Mutating a minibinder against an Rrf2 family regulator

The target is an Rrf2 family transcriptional regulator from Bacteroidota.

Target sequence: MSRIVNLSEAASIALHSMIIVARSKRMINLNEIAEMMGTSKNHLAKITQILVKRNFLKSTRGPSGGFVLKKTADKISLLEIFECIEGSIENEGCPLDKQICPFGKCLMGNIFHKVTDEVKDYMRTQTLKDYIETGFNQNLKK

Starting binder sequence: SAYAKEYYKRAKKKIKKLKKTKPKKAKKAKKLLKKAKDGKEDADDIIDEILDEADENPDDDEYMQALHIIHQFINSNVNQ

Computed backbone of the complex, before any changes:
């Protein structure tokens, strides 16, 4: 199945693990996050190390220890997490990665740049706080 | 803000239970919760204090749970 928009495994792991940590009722360790996501412990470890180094997460010690947010959830945008892993989103040059274009008009028009800007703007405006409260109303009523 | 009220109630209950066995830690947790409720201090500074307490008490499961609930309250209470 072909997809026009694709999220890397590393970016997906970073985004989902940050949301899992943000929503967790307790400090949650690497093994627990890996089980919830169904992902490689080694890959998750590499990604969480980056997130700790960039001050998104703190790892605490002990049997009740684990990961917690280092900043408040409203200060952590999806864009910051994505770019922490993938680098800045590029929106210049040929969307087909060709130096040589024999045409006077781009085959893709302006659509890839518009979609890129739209996705970037969406991720910039969404924070982890927006995802802490999703579904919690149903679970927190009792 | 319904989330904030719920986490606040849970934090208070947890601190009350902690007071029965570890009154000094319960006093510290109560002070942290009050700082978070008052909103006069930077939330990130309060988180740093919580994380320092967690680092100093890695084997105290009950205290760690209280610290985490306060951390949850902070995140549910900060807005804007």
């Amino acid at each position: 199945m072909s997809r026009i928009v694709n999220l890397s495994e590393a970016a997906s792991i970073a985004l989902h693990s940050m949301i899992i940590v943000a929503r967790s009722k307790r400090m949650i360790n690497l093994n627990e996050i890996a089980e919830m996501m169904g992902t490689s412990k080694n890959h998750l470890a590499k990604i969480t190390q980056i997130l700790v180094k960039r001050n998104f997460l703190k790892s605490t010690r002990g049997p009740s220890g684990g990961f917690v947010l280092k900043k408040t959830a409203d200060k952590i945008s999806l864009l910051e997490i994505f770019e922490c892993i993938e680098g800045s989103i590029e929106n210049e040059g040929c969307p087909l990665d060709k130096q040589i274009c024999p045409f006077g008009k781009c085959l893709m028009g302006n659509i890839f740049h518009k979609v890129t800007d739209e996705v970037k703007d969406y991720m910039r405006t969404q924070t982890l706080k927006d995802y802490i409260e999703t579904g919690f109303n149903q679970n927190l009523k009792k | 803000s319904a989330y904030a009220k719920e986490y606040y109630k849970r934090a208070k209950k947890k601190i009350k239970k902690l007071k029965k066995t570890k009154p000094k830690k319960a006093k510290k947790a109560k002070k942290l919760l009050k700082k978070a409720k008052d909103g006069k201090e930077d939330a990130d500074d309060i988180i740093d204090e919580i994380l320092d307490e967690a680092d100093e008490n890695p084997d105290d499961d009950e205290y760690m749970q209280a610290l985490h609930i306060i951390h949850q309250f902070i995140n549910s209470n900060v807005n804007q």

All structures here are computer models, and all effects on binding are predicted from them, not measured.

Q: Does D to N at position 61 make the starting design, our first template, a better or a worse binder?

A: Neither; it is predicted to stay comparable. In helix 4 of the binder, both side chains rest against target S64 and hydrogen-bond to it. A serine hydroxyl can pair with an amide or a carboxylate, so the charge seems dispensable. The template keeps D61.

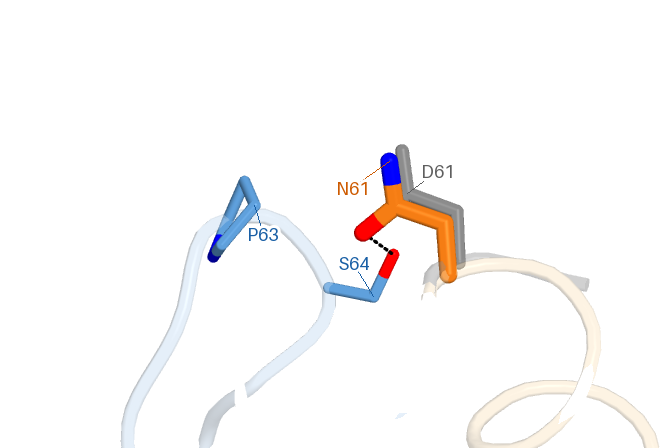
D to N at position 61, with the old side chain in gray, the new one in orange, and target P63 and S64 in blue. Here and below, any dashes link polar atoms that lie close in one sampled model; the text follows the consensus of the predictions, so the two can differ.

Q: True or false: relative to the template, Y to L at position 7 together with I to M at position 47 would favor binding.

A: True, by prediction, and this mutant becomes the template. Position 7, in helix 1, has no lasting target contact before or after. In helix 3, M47 lies against target T72, as I47 did. Elsewhere, binder D44 gains a hydrogen bond to target T72, and binder H71 and N75 settle against target V68 and A73, respectively. Flexible methionine may let the helices seat better, but neither mutation can be credited alone.

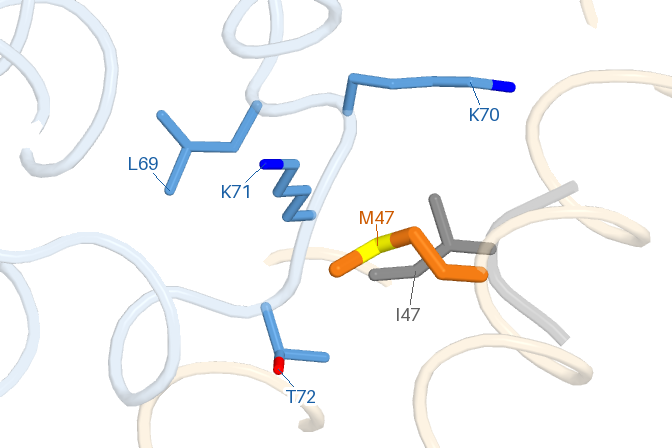
I to M at position 47, beside target L69, K70, K71 and T72.

Q: What happens to binding in the mutant with D to Q at position 44?

A: It likely goes up, and Q44 joins the template. In helix 3, D44 forms a salt bridge with target K75 and hydrogen-bonds to target T72. Q44 bonds to the backbone of target K70 and T72 and leans on target K71, which binder M47 now also reaches. Salt bridges from binder D42 and D48 disappear as well, suggesting that a longer, neutral side chain fitted to this loop is worth more than exposed charge pairs.

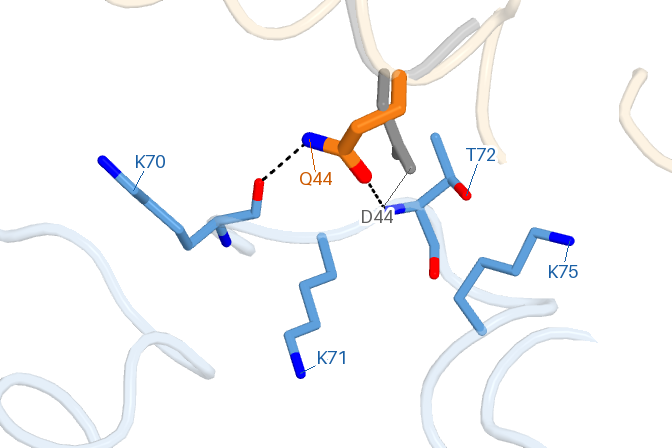
D to Q at position 44, with target K70, K71, T72 and K75.

Q: What happens to affinity when H to E at position 68 is introduced into the binder?

A: Predicted affinity falls sharply, so H68 stays. From helix 4, histidine lies along target K25, R26 and M27 and hydrogen-bonds to the backbone of target S24 and R26. Glutamate bonds to the target backbone at R26 and M27 but lets go of S24 and K25. Despite the positive charges nearby, this loop seems to prefer a hydrogen-bond donor.

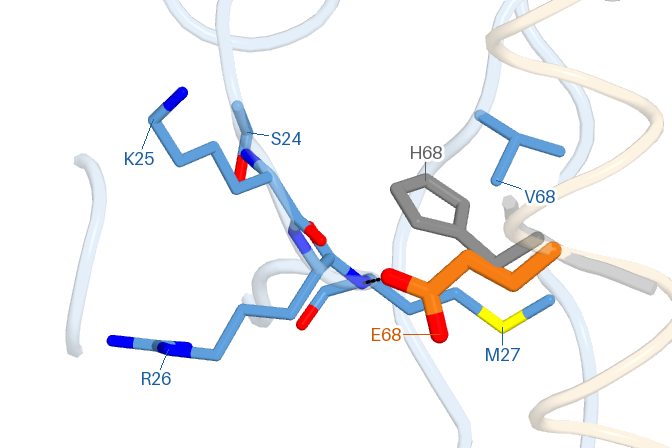
H to E at position 68, with target S24 through M27 and V68.

Q: What is the consequence of N to Q at position 79 for target engagement?

A: Probably no change. N79, in the binder's tail, rests on target D74, while the longer glutamine only grazes it. That contact appears to matter little, and the template is unchanged.

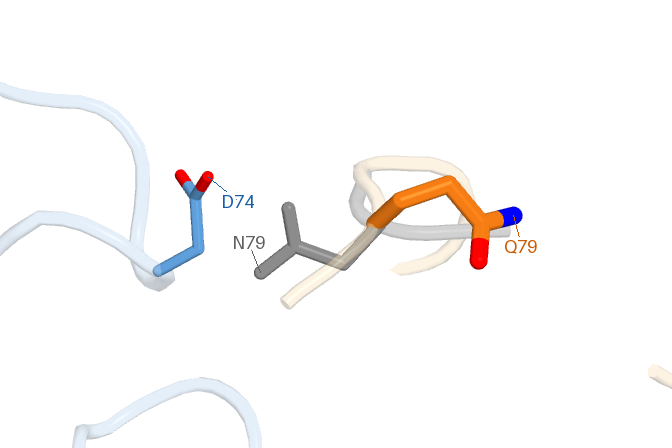
N to Q at position 79, near target D74.

Q: What does N to Y at position 75 do to binding?

A: It greatly weakens predicted binding, and N75 is retained. This helix 4 asparagine tucks against target A73 and hydrogen-bonds to its backbone. Tyrosine reaches the backbone of target A22 and touches target L69 and T72, but binder Q44 loses hold of target K71 and T72, and binder L51 leaves target K70. The bulky ring may be levering helix 3 away from the loop.

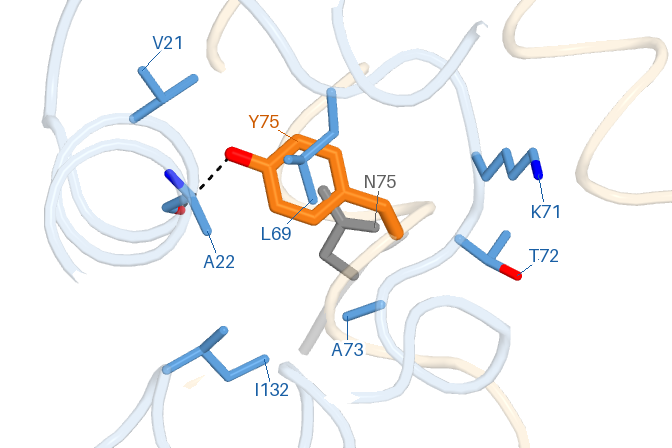
N to Y at position 75, among target A22, L69, T72 and A73.

Q: Does P to A at position 58, combined with N to Y at position 79, give a better or a worse binder?

A: A worse binder, as modelled, and neither mutation is kept. In a binder loop, A58 meets target R61 just as proline does. Y79 loses contact with target D74, binder V78 comes off target T72 and D74, and binder M64 off target S64. A displaced tail or a floppier loop could be responsible; this mutant cannot separate them.

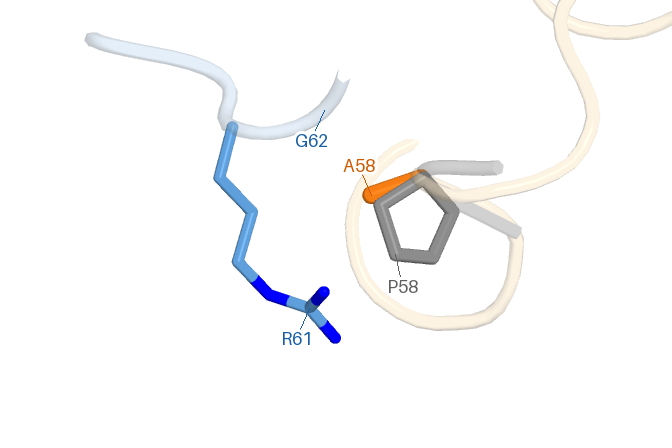
P to A at position 58, beside target R61 and G62.

Q: True or false: A to V at position 2 plus V to W at position 78 would favor binding.

A: False; binding is expected to be about the same, so the template stands. Position 2, in helix 1, only brushes target F136 either way. In the tail, W78 gives up valine's contacts with target T72, D74 and K129, while binder N77 gains hydrogen bonds to target E133. The tail may be compensating by rearranging.

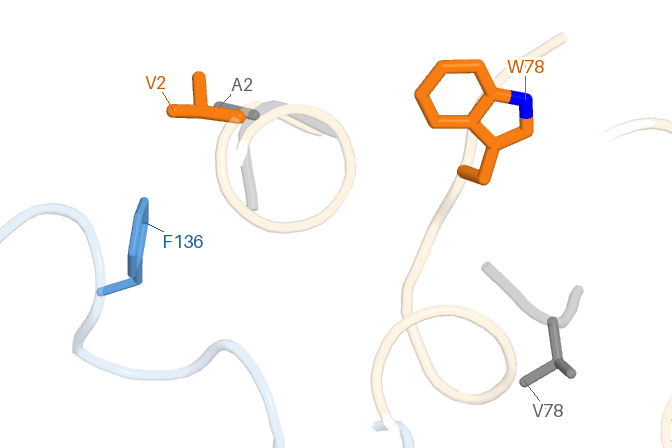
V to W at position 78 and A to V at position 2, with target F136 and the old binder laid onto the new pose.

Q: What happens to binding in the mutant with M to L at position 47?

A: It likely goes down a long way, so M47 remains. Methionine spans target K71 and T72, whereas leucine touches only K71. More distant contacts also go, including the backbone hydrogen bond from binder D55 to target R61. Both side chains are hydrophobic, so shape is the probable cause: leucine's forked end may fit this loop poorly and shift the binder.

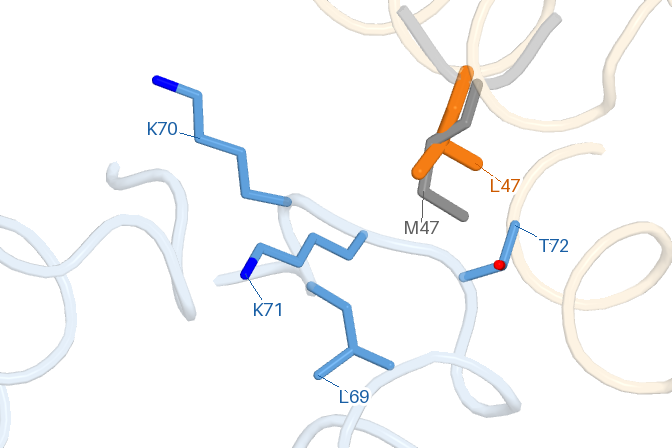
M to L at position 47, with target L69 through T72.

Q: What happens to affinity when S to T at position 76 is introduced?

A: Computed affinity holds steady. In helix 4, serine skims target K129, I132 and E133, and threonine, with its extra methyl group, sits more firmly on E133. Binder D42 regains its salt bridge with target K75, while binder V78 slips off target T72. The changes seem to cancel, and the template keeps S76.

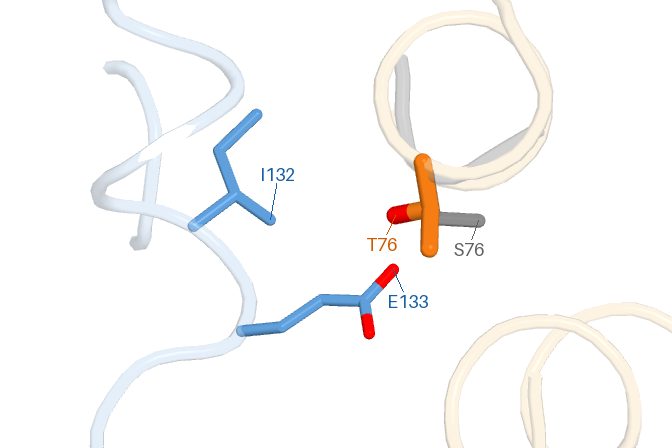
S to T at position 76, near target I132 and E133.

Q: What would you predict for target engagement with D to E at position 55 and N to Y at position 75?

A: Probably much weaker engagement, and neither is carried forward. In helix 3, the longer E55 moves its salt bridge from target K58 to target R61. Y75 again reaches target A22, and binder Q44 again parts from target K71. Tyrosine alone already brings a large predicted loss, so it could explain this one, leaving the effect of E55 unknown.

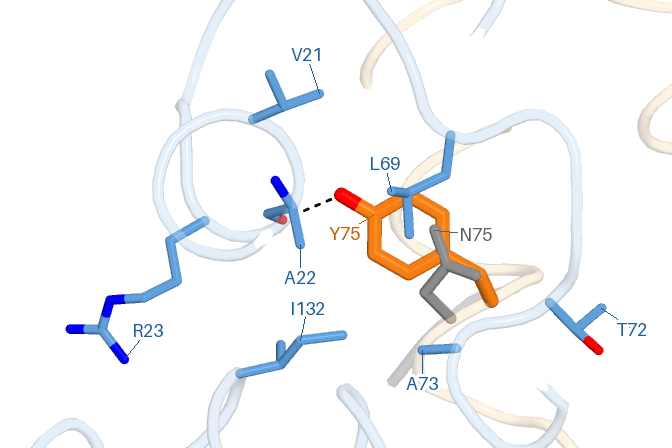
N to Y at position 75, with target A22, L69, T72, A73 and I132.

Q: What does I to P at position 74 do to binding?

A: It severely weakens predicted binding, so I74 stays. Isoleucine hardly reaches target T72, yet the mutant cannot be placed reliably on the target. Proline lacks the backbone NH that a helix needs, and it probably distorts helix 4 between binder H71 and N75, both of which bond to the target.

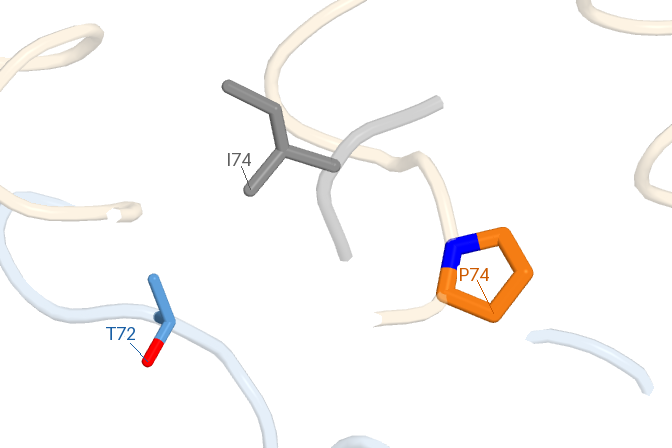
I to P at position 74, laid onto the template's pose near target T72.

Q: Does N to R at position 75 turn the template into a better or a worse binder?

A: A far worse binder, by prediction, and it is set aside. No trustworthy bound arrangement emerges, so there are no new contacts to read. Arginine is plausibly too long for the niche where asparagine meets the backbone of target A73, and its charge may sit badly near the target's lysines.

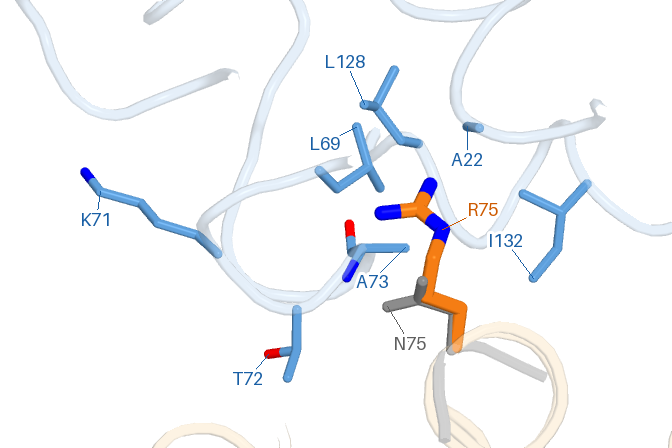
N to R at position 75, laid onto the template's pose among target A22, L69, A73 and I132.

Q: True or false: R to Y at position 10 with I to D at position 74 would favor binding.

A: False; it is expected to disfavor binding strongly, and the template is unchanged. Binder R10, in helix 1, and I74 lose their glancing contacts with target K25 and T72, respectively, and binder Q72 stops resting on target K25. These small losses hardly explain the result. Aspartate, a poor helix former, may unsettle helix 4, but neither mutation is tested alone.

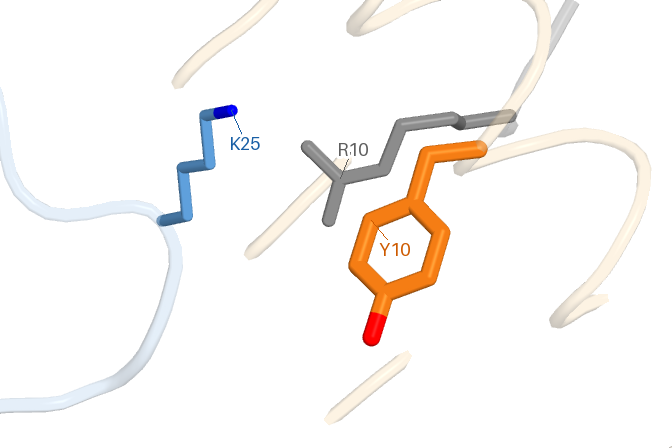
R to Y at position 10, near target K25.

Q: What happens to binding in the mutant with H to K at position 68?

A: It likely stays put, and the template keeps histidine. Lysine preserves the hydrogen bond to the backbone of target S24 and still lies along target K25, R26 and M27. Binder Q72 releases this loop, while binder Y3, L7 and I69 close around target K25. Unlike glutamate, lysine can donate to a backbone carbonyl, which may be why it is tolerated.

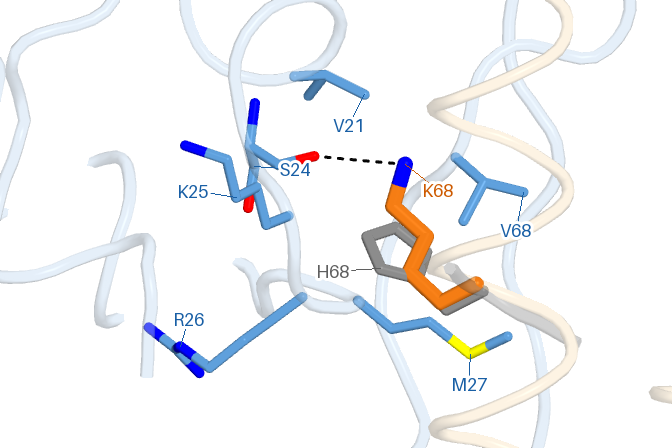
H to K at position 68, with target S24 through M27 and V68.

Q: What happens to affinity when Y to H at position 3 is introduced?

A: Modelled affinity holds steady, and Y3 is retained. In helix 1, tyrosine touches target E133 and F136. The smaller histidine keeps only E133, to which binder S76 now hydrogen-bonds. The contact between aromatic residues thus looks replaceable.

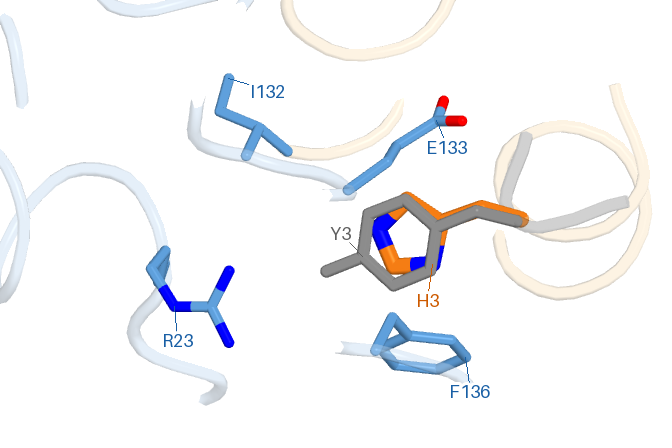
Y to H at position 3, with target R23, I132, E133 and F136.

Q: What is the consequence of V to I at position 78 for target engagement?

A: Probably no change, so V78 remains. Isoleucine stays against target D74 and K129, loses target T72, and bonds through its own backbone to target K129. Meanwhile binder Q44 settles onto target T72. The tail seems to accommodate the extra carbon without profiting from it.

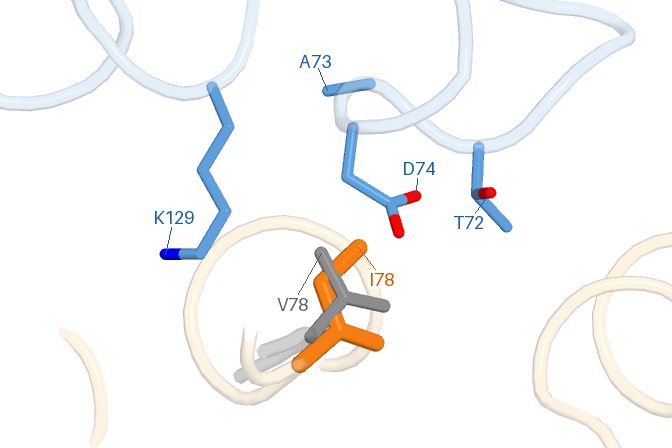
V to I at position 78, with target T72, A73, D74 and K129.

Q: What does L to R at position 51, together with N to L at position 75, do to binding?

A: It weakens predicted binding drastically, and both mutations are dropped. The mutant has no dependable placement, so only the old contacts offer clues. In helix 3, L51 lies against target K58 and K70, where arginine could be repelled. Leucine at position 75 cannot make asparagine's side-chain hydrogen bond to target A73. Either mutation, or both, could be to blame.

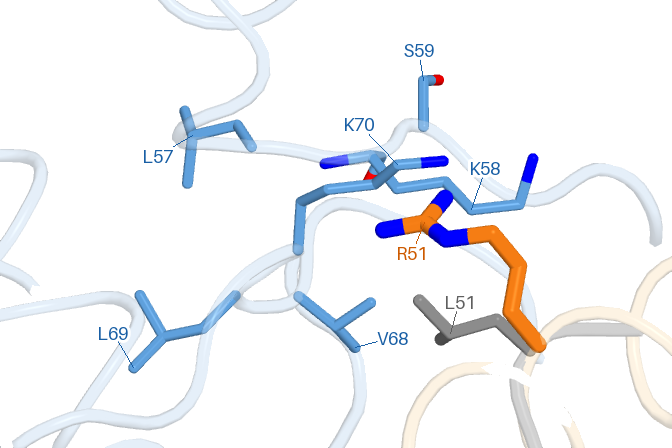
L to R at position 51, laid onto the template's pose near target K58, V68 and K70.

Q: Does H to M at position 68 make a better or a worse binder?

A: A worse binder in the prediction, though less so than with glutamate, and H68 stays. Methionine covers target R26, M27 and V68 but leaves target K25 and makes no hydrogen bonds to the loop. Binder Q72 also loses its bond to target S24, and binder D55 and P58 lose contacts with target R61. Hydrophobic contact alone seems insufficient here.

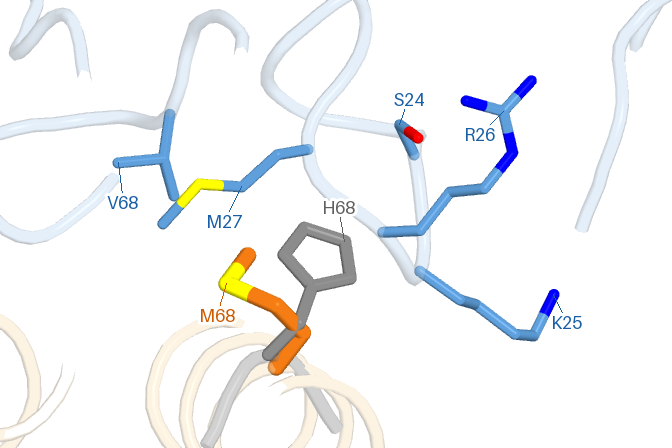
H to M at position 68, with target S24 through M27 and V68.

The best design overall carries Y to L at position 7, I to M at position 47 and D to Q at position 44. It is predicted to bind far better than the start, and its interface is modelled with confidence.

Final binder sequence: SAYAKELYKRAKKKIKKLKKTKPKKAKKAKKLLKKAKDGKEDAQDIMDEILDEADENPDDDEYMQALHIIHQFINSNVNQ

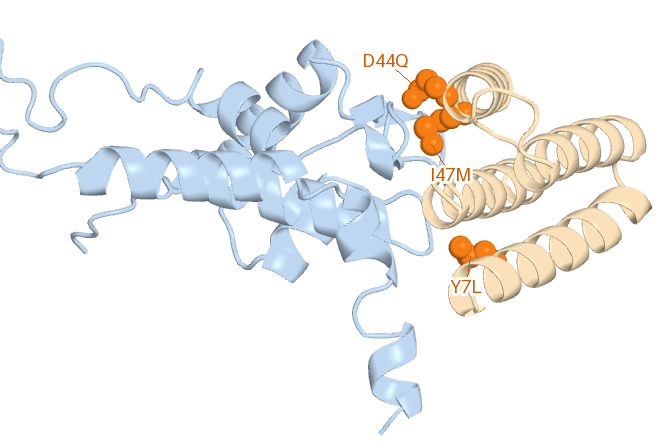
The final complex, with the target in pale blue, the binder in pale orange, and binder L7, M47 and Q44 as orange spheres.

The predictions favor a binder whose helices 3 and 4 hydrogen-bond to the backbone of the target's loops. Along target K70 to A73, they favor glutamine over aspartate at binder position 44, unbranched methionine at 47 and compact, polar asparagine at 75. Along target S24 to M27, they favor a side chain at binder position 68 that both lies along the loop and donates a hydrogen bond, as histidine or lysine does. Binder L51, D55, M64, H71 and Q72 also line the interface, though none is mutated alone.

Binder positions 3, 61, 76, 78 and 79 accept conservative changes with no predicted gain. The predictions argue against leucine at 47, glutamate or methionine at 68, large side chains at 75 and proline at 74. Aspartate at 74, arginine at 51, leucine at 75, alanine at 58 and tyrosine at 10 or 79 also deserve caution, although the evidence against them comes only from double mutants.